The site on this plasmid maintenance system killer protein from Micrococcaceae posed a problem of mixed chemistry. Its largely helical surface sets methionine, isoleucine and proline among lysines, arginine and glutamates, so a binder must cover nonpolar groups while accommodating the charges beside them.

Target sequence: MDVSFSSSKLEKVLTSDRELKKKYQMQWVPKIKMRLKELEIAETLEELRHGPGHWHPLTGNLAPMWAGEISGNFRMLVTPGPGGDAAEVTAVTVEDIDDYH

Starting minibinder, 94 residues: MSEIEEYVEWLAHKKIKKNGSREERLEKLKSLVADVLSFLGEEEKDEAMEAFFKFLERYGHVESVADYLVDMDVITEEEKERFLERYKEYKRRR

This is the structural model for those sequences.
């Protein structure tokens, strides 16, 4: 998919090995890179539903974002691009990596 | 199935499309394997290599991909020899 970031600061951190290792625990770094690679490789958002990373749509106040697993309660959060159904969505924006409930 | 094994199989499946020539599919797979192995830690790297070898066996490309990974400095010659030895042992048990 087409992958964008919610800010240039976030993009710099998540796409730089040095910045990523400075901000996150060492065990999380491979997981973050795996989640980003999954977003790149998937052709549509729906493909993530049946793939690795336990990607799932969020409900309530966090809708329509999706979450992919990093560690414990920490998730990578993405906002779907235009397209309606997840099978038609071909772009996402990475919003944050955070603990959510 | 482990998380790494599931990850590798999903990625490899996405890159090996029925469309395109066999050579085009192999080049995409080589690039994917090199990229994934370059960002994994040592424990995950070993597990990912085993999963890729099991997948590649179905297509007869294990040695070619291993050579590519050494040429790209993703693995050492010693690592290649170790992985190919495990692969040969795995084939003998089948």
């Amino acid at each position: 998919m087409d992958v964008s970031f919610s800010s240039s600061k976030l993009e710099k951190v998540l796409t730089s090995d040095r910045e990523l290792k400075k901000k996150y625990q060492m065990q999380w770094v491979p997981k973050i890179k795996m989640r980003l690679k999954e977003l790149e490789i998937a052709e549509t958002l729906e493909e993530l539903r049946h793939g690795p990373g336990h990607w799932h749509p969020l409900t309530g106040n966090l809708a329509p974002m999706w979450a992919g697993e990093i560690s414990g309660n920490f998730r990578m959060l993405v906002t779907p691009g235009p397209g309606g159904d997840a099978a038609e969505v071909t772009a996402v924006t990475v919003e944050d990596i955070d603990d959510y409930h | 199935m482990s998380e790494i094994e599931e990850y590798v199989e999903w990625l490899a499946h996405k890159k090996i499309k029925k469309n395109g020539s066999r050579e085009e599919r192999l080049e995409k797979l080589k690039s994917l394997v090199a990229d994934v192995l370059s960002f994994l830690g040592e424990e995950e790297k070993d597990e990912a290599m085993e999963a890729f070898f099991k997948f590649l066996e179905r297509y007869g490309h294990v040695e070619s991909v291993a050579d590519y990974l050494v040429d790209m400095d993703v693995i050492t010659e010693e690592e290649k020899e170790r992985f190919l030895e495990r692969y040969k042992e795995y084939k003998r048990r089948r």

All structures and changes in binding were predicted computationally, and none was confirmed by measurement. Each mutant was made from the best design so far, and mutations always refer to the binder.

## Y7N

Y7, in the binder's first helix, lay against target M34, E38 and P52. The binder with Y7N was predicted to be a far weaker hit than the starting design. No reliable bound arrangement emerged, probably because a small polar amide could not cover the surface that the ring had covered.

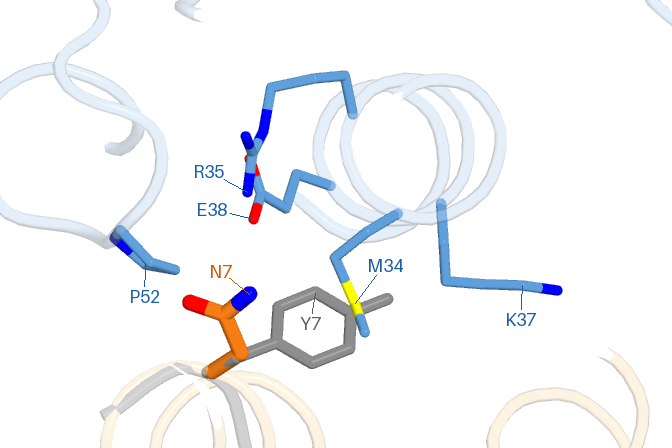
Y7N near target M34, E38 and P52, with the old side chain gray, the new one orange and target residues blue. Here and below, any dashes link polar atoms that lie close in one sampled model; the description keeps to bonds found in a majority of the models.

## W10H

One turn along the helix, W10 spanned target E38, I41, A42, G51 and P52. Carrying W10H, the binder was greatly impaired in predicted binding relative to the start. It could not be placed on the target with confidence, suggesting that histidine was too small and polar for this patch.

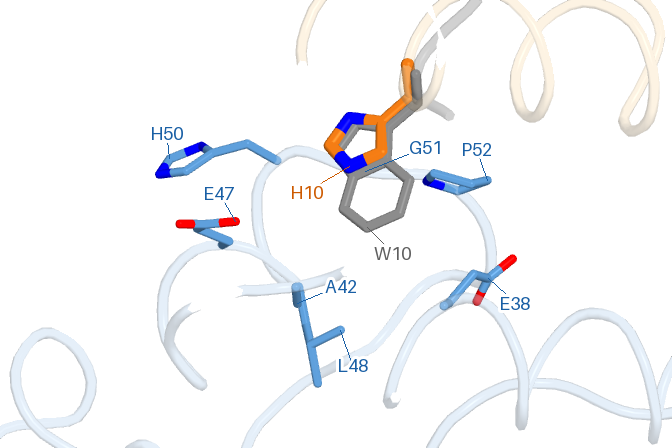
W10H with target E38, A42, G51 and P52.

## W10L

Leucine replaced the same tryptophan, whose contacts ran from target E38 to P52. Following W10L, the modelled complex was less stable than the starting one. L10 reached only target I41 and P52, and losses elsewhere included the salt bridge from binder D35 to target K37. Hydrophobicity without the indole's breadth was apparently insufficient.

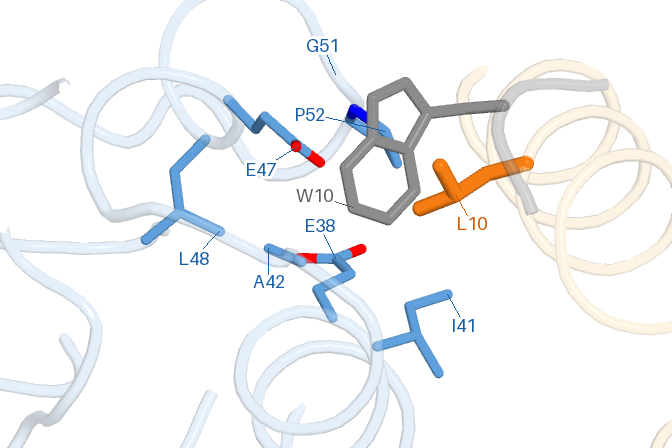
W10L with target E38, I41, A42 and P52.

## Y7R

Y7R put a flexible cation where the ring had met target M34, E38 and P52. The target was predicted to find this mutant a much looser partner than the starting design. Its position in the complex was uncertain. Any attraction to target E38 seemingly failed to replace aromatic packing.

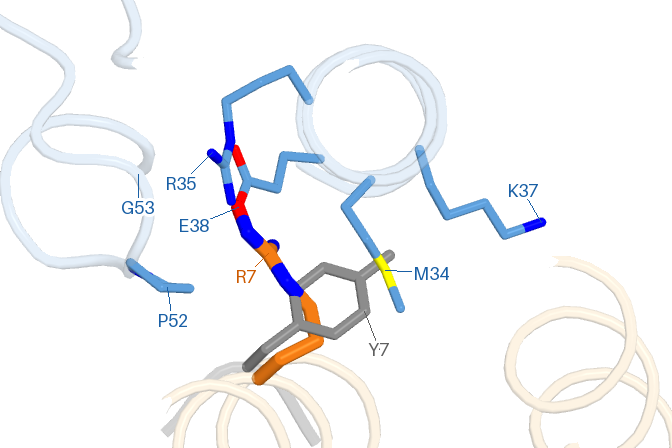
Y7R with target M34, R35, K37 and E38.

## K18R

K18 sat in a binder loop and had no lasting contact with the target. The binder with K18R was computed to be a stronger hit than the start and became the best design so far. R18 had no regular partner either, and binder L40 lost touch with target M34, so the contacts did not explain the gain.

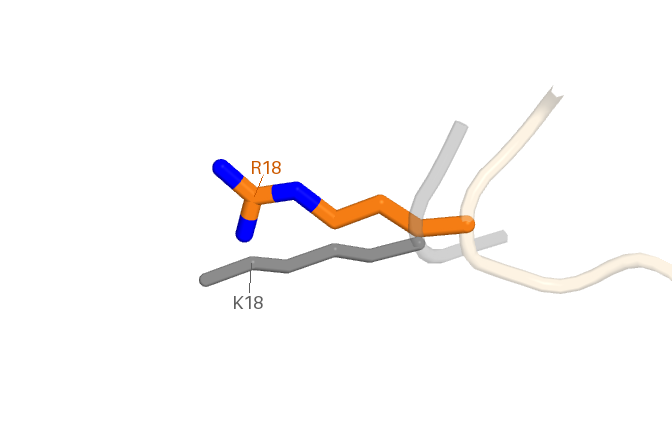
K18R, with no target residue near enough to be drawn.

## E3R/F39V

E3, in the first helix, formed salt bridges with target K31 and R35 and touched M34, while F39, in the second, rested on target K33 and M34. Carrying E3R/F39V, the binder was severely impaired in predicted binding against the K18R design. No dependable complex was obtained. Charge repulsion at position 3 and the missing ring at 39 were both plausible causes.

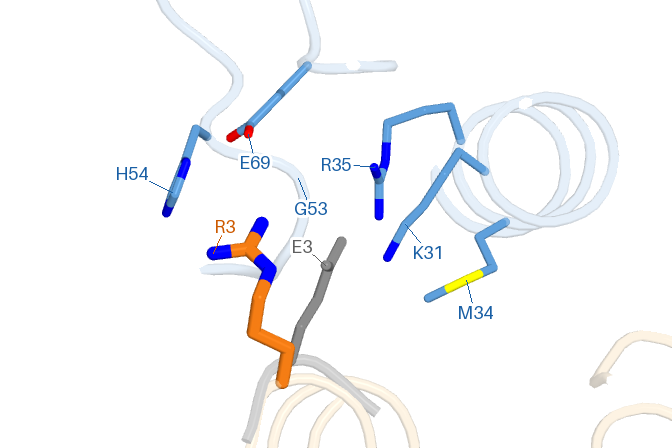
E3R with target K31, M34 and R35.

## K14Q/K88L

K14, in the first helix, leaned on target I41 and paired with target E47; K88, in the fifth, had no persistent target contact. Following K14Q/K88L, the complex was predicted to be less stable than that of the K18R design. Q14 still touched I41, and L88 stayed out of the interface. The lost salt bridge was the likelier cause, though the mutations were not separated.

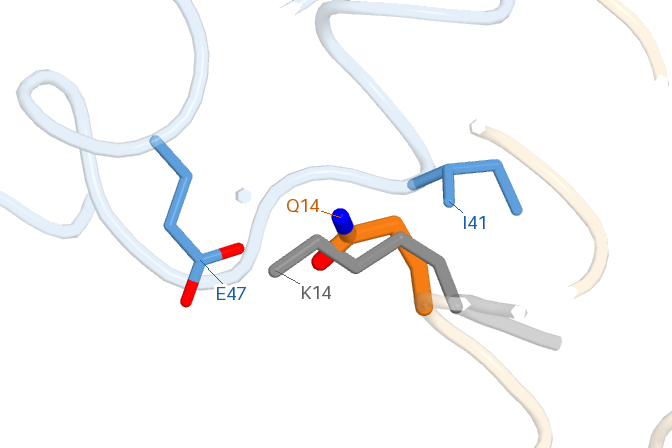
K14Q with target I41 and E47.

## Y7F/S38G

Y7 now touched target M34, K37, E38 and P52, whereas S38, in the second helix, did not steadily engage the target. With Y7F/S38G engineered in, the target was expected to find the binder a tighter partner, and both mutations joined K18R in the best design so far.

F7 retained target M34, K37 and E38, and G38 made no lasting contact. Binder F39 gained a backbone hydrogen bond to target K33 and packing against K37, and binder L40 reached target P30. Binder E6 and L11 lost their packing on target P52 and K37, respectively. The tyrosine hydroxyl appeared dispensable, and glycine may have let the second helix settle differently, but neither mutation could be credited alone.

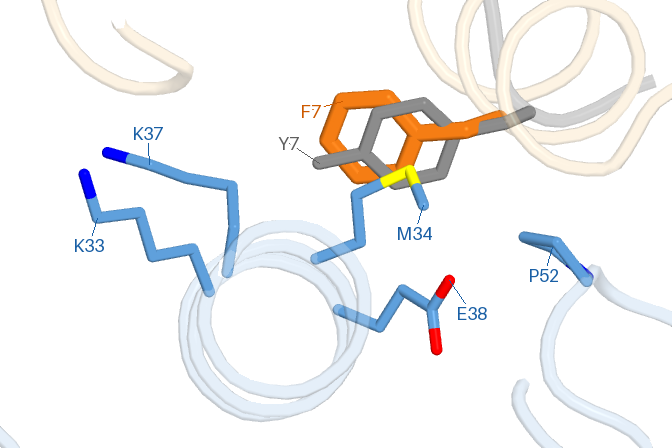
Y7F with target M34, K37, E38 and P52.

## E6A/L40A

E6, in the first helix, only grazed target P52, and L40, in the second, rested on target P30. The binder with E6A/L40A was predicted to be a far weaker hit than the best design so far. A6 still brushed P52, but A40 had no regular partner. Binder I4 and E44 came away from target M34 and P30, and binder F39 lost its backbone hydrogen bond. Trimming L40 may have loosened the surrounding interface, although E6A could have contributed.

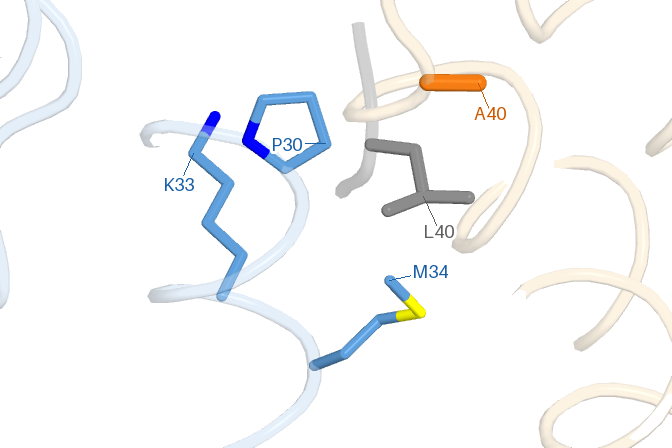
L40A with target P30, K33 and M34.

## E9F/L40F

E9, in the first helix, had no sustained target contact, while L40 touched target P30. Carrying E9F/L40F, the binder was impaired in modelled binding relative to the best design so far. F40 reached target M34 as well as P30, but binder I4 lost M34, and F9 found no partner. The bulkier residue at 40 may have disturbed packing, or an exposed F9 may have carried a cost.

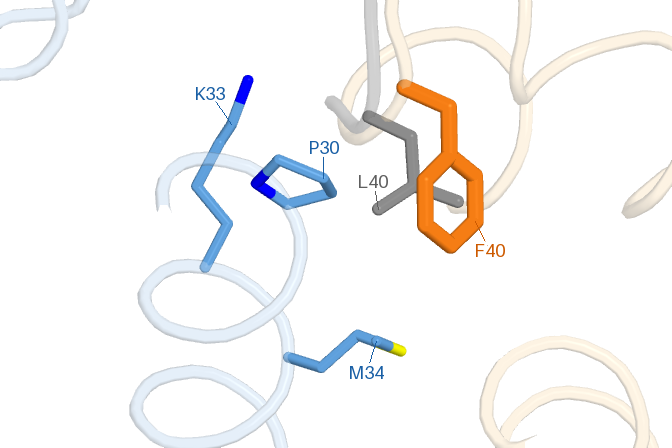
L40F with target P30, K33 and M34.

## E3L/K15Y

E3 bridged to target K31 and R35 and touched M34; K15, further along the first helix, lay against target I41. Following E3L/K15Y, the computed complex was much less stable than that of the best design so far. Y15 kept I41, but L3 disengaged, and the binder lost its packing on target P30 and its hydrogen bond to target K33. Losing the hold at position 3 was a likely reason, without ruling out K15Y.

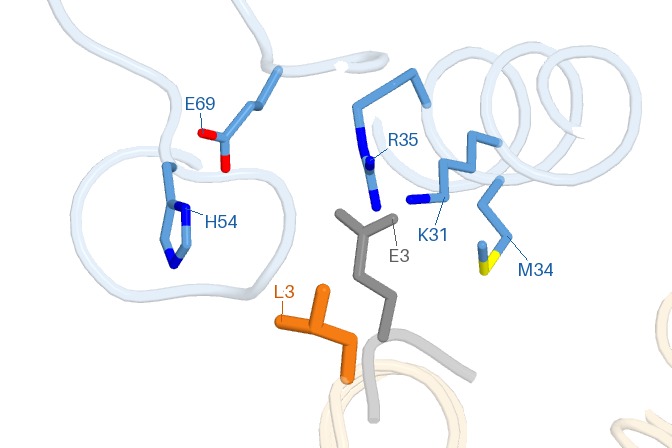
E3L with target K31, M34 and R35.

## E3D

E3D shortened the acidic side chain that met target K31, M34 and R35. The target was predicted to find this an essentially unchanged partner, and E3 stayed. D3 preserved the salt bridges and the M34 contact, though it sat near the like charge of target E38. Either length of acid seemed able to reach the basic residues.

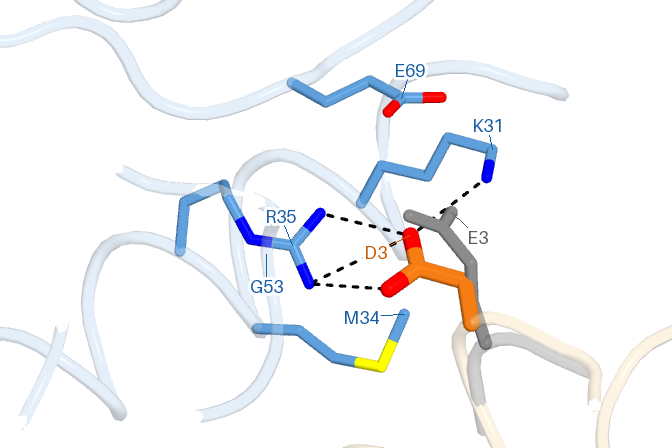
E3D with target K31, M34 and R35.

## E44V

E44, in the third helix, lay against target P30. The binder with E44V was modelled as a weaker hit than the best design so far. V44 still touched P30, and binder E43 gained a salt bridge to target K21, so the contacts left the decline unexplained. Valine's low helix propensity was one possibility.

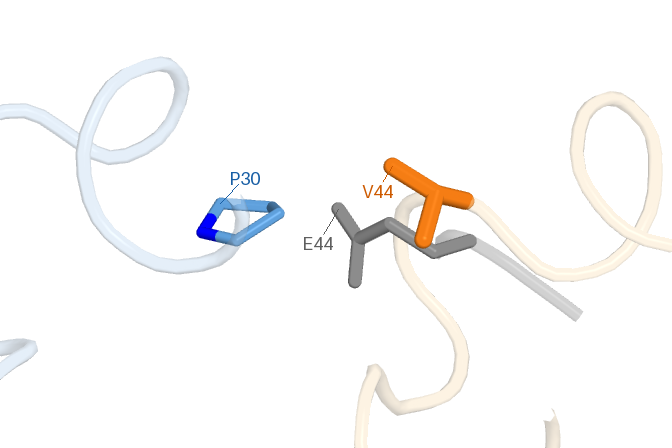
E44V with target P30.

## K14L

K14L removed the lysine that touched target I41 and paired with target E47. Carrying it, the binder was impaired in predicted binding compared with the best design so far. L14 rested on E47 without a salt bridge, and although binder W10 gained a hydrogen bond to that residue's backbone, binder F39 lost its bond to target K33. Together with the glutamine mutant, this suggested that positive charge mattered at 14.

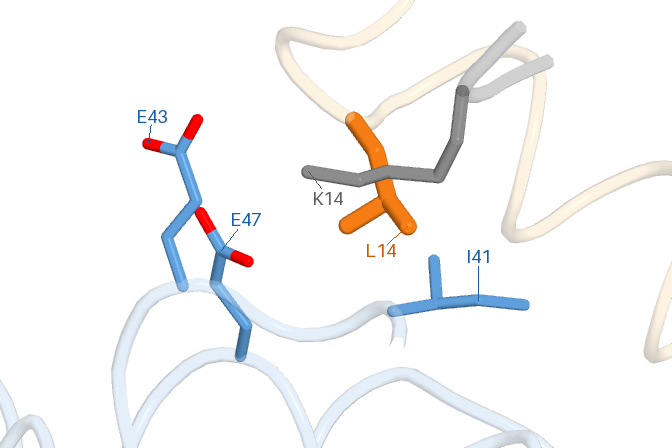
K14L with target I41, E43 and E47.

## L11V

L11, in the first helix, touched target I41. Following L11V, the complex was predicted to be about as stable as before, and the mutation was not kept. V11 made the same contact, so a smaller aliphatic group apparently sufficed.

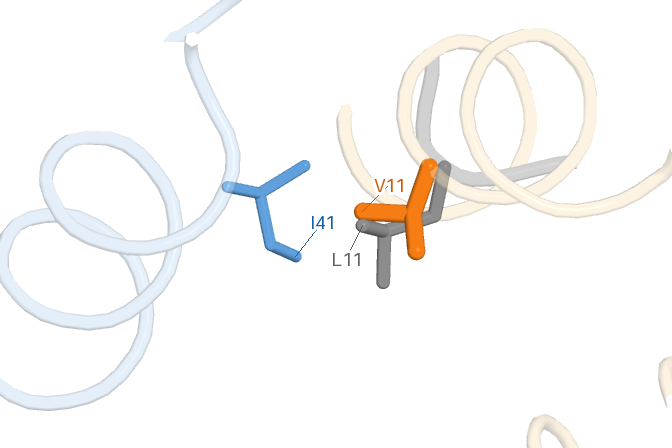
L11V with target I41.

## W10M

W10 covered target E38, I41, A42 and P52 at this stage. With W10M engineered in, the target was expected to find the binder a looser partner than the best design so far. M10 kept these contacts except A42, while binder L40 slipped off target P30. Like leucine, methionine probably supplied only part of the indole's broad, rigid surface.

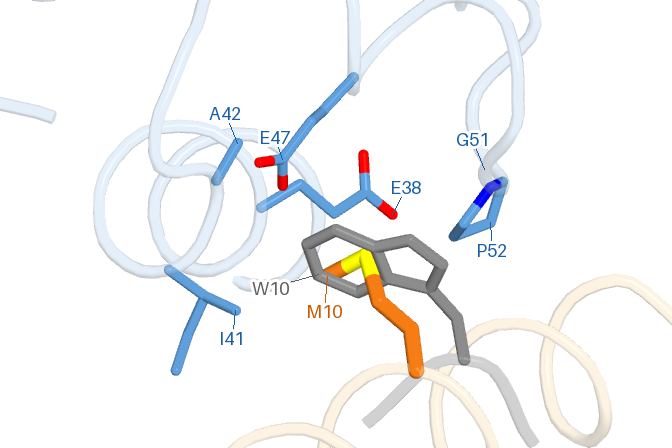
W10M with target E38, I41, A42 and P52.

## E3Y/L11V

E3 engaged target K31, M34 and R35, and L11 met target I41. The binder with E3Y/L11V was predicted to be a comparable hit to the best design so far and was not carried forward. Y3 lay against K31 and M34 without salt bridges, and V11 kept I41. Since L11V alone had changed little, aromatic packing could apparently stand in for charge pairing at position 3.

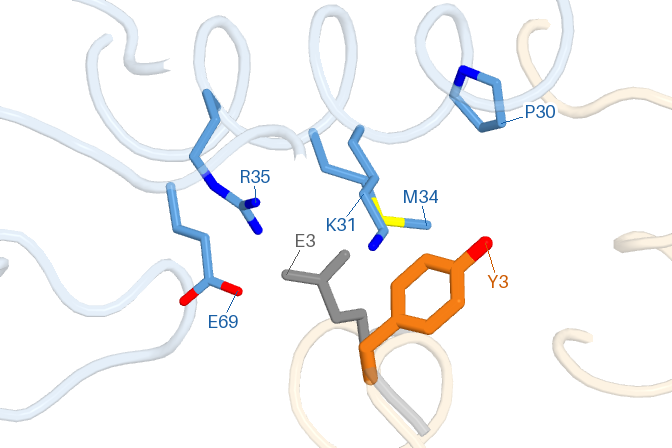
E3Y with target K31, M34 and R35.

## F39Y

F39 rested against target K33, M34 and K37, with its backbone hydrogen bonded to K33. Carrying F39Y, the binder was improved in predicted binding over the best design so far, and the mutation was kept. Y39 retained that bond and added a hydrogen bond to the backbone of K33, presumably through its hydroxyl. This likely outweighed its lost contact with M34 and that of binder L40 with target P30.

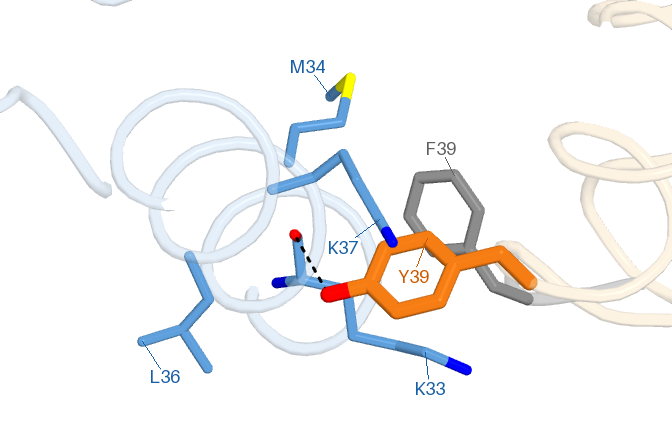
F39Y with target K33, M34, L36 and K37.

## The resulting design

The best design overall carried Y7F/K18R/S38G/F39Y. It was predicted to bind far better than the start, with a confidently modelled interface.

Final sequence: MSEIEEFVEWLAHKKIKRNGSREERLEKLKSLVADVLGYLGEEEKDEAMEAFFKFLERYGHVESVADYLVDMDVITEEEKERFLERYKEYKRRR

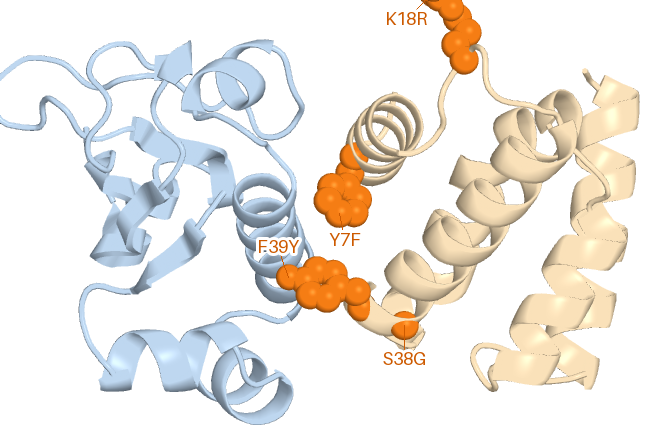
The whole final complex, with the target pale blue, the binder pale orange and side chains that differ from the start as orange spheres.

The predictions favored a first helix presenting large aromatic groups: phenylalanine at 7, with tyrosine also workable, over target M34, K37 and E38, and tryptophan at 10 across target E38, I41, A42, G51 and P52. Beside these, they favored leucine or valine at 11 against target I41 and lysine at 14 opposite target E47. Position 3 accepted either an acid paired with target K31 and R35 or a tyrosine lying on K31 and M34. In the second helix, tyrosine at 39 was preferred, hydrogen bonded to target K33. Arginine at 18 helped for no visible reason, and glycine at 38 was tested only together with Y7F.

The predictions argued against asparagine or arginine at 7, smaller residues at 10, an uncharged residue at 14 and valine at 44. On the weaker evidence of paired mutations, they also discouraged arginine or leucine at 3, valine at 39, and alanine or phenylalanine in place of L40.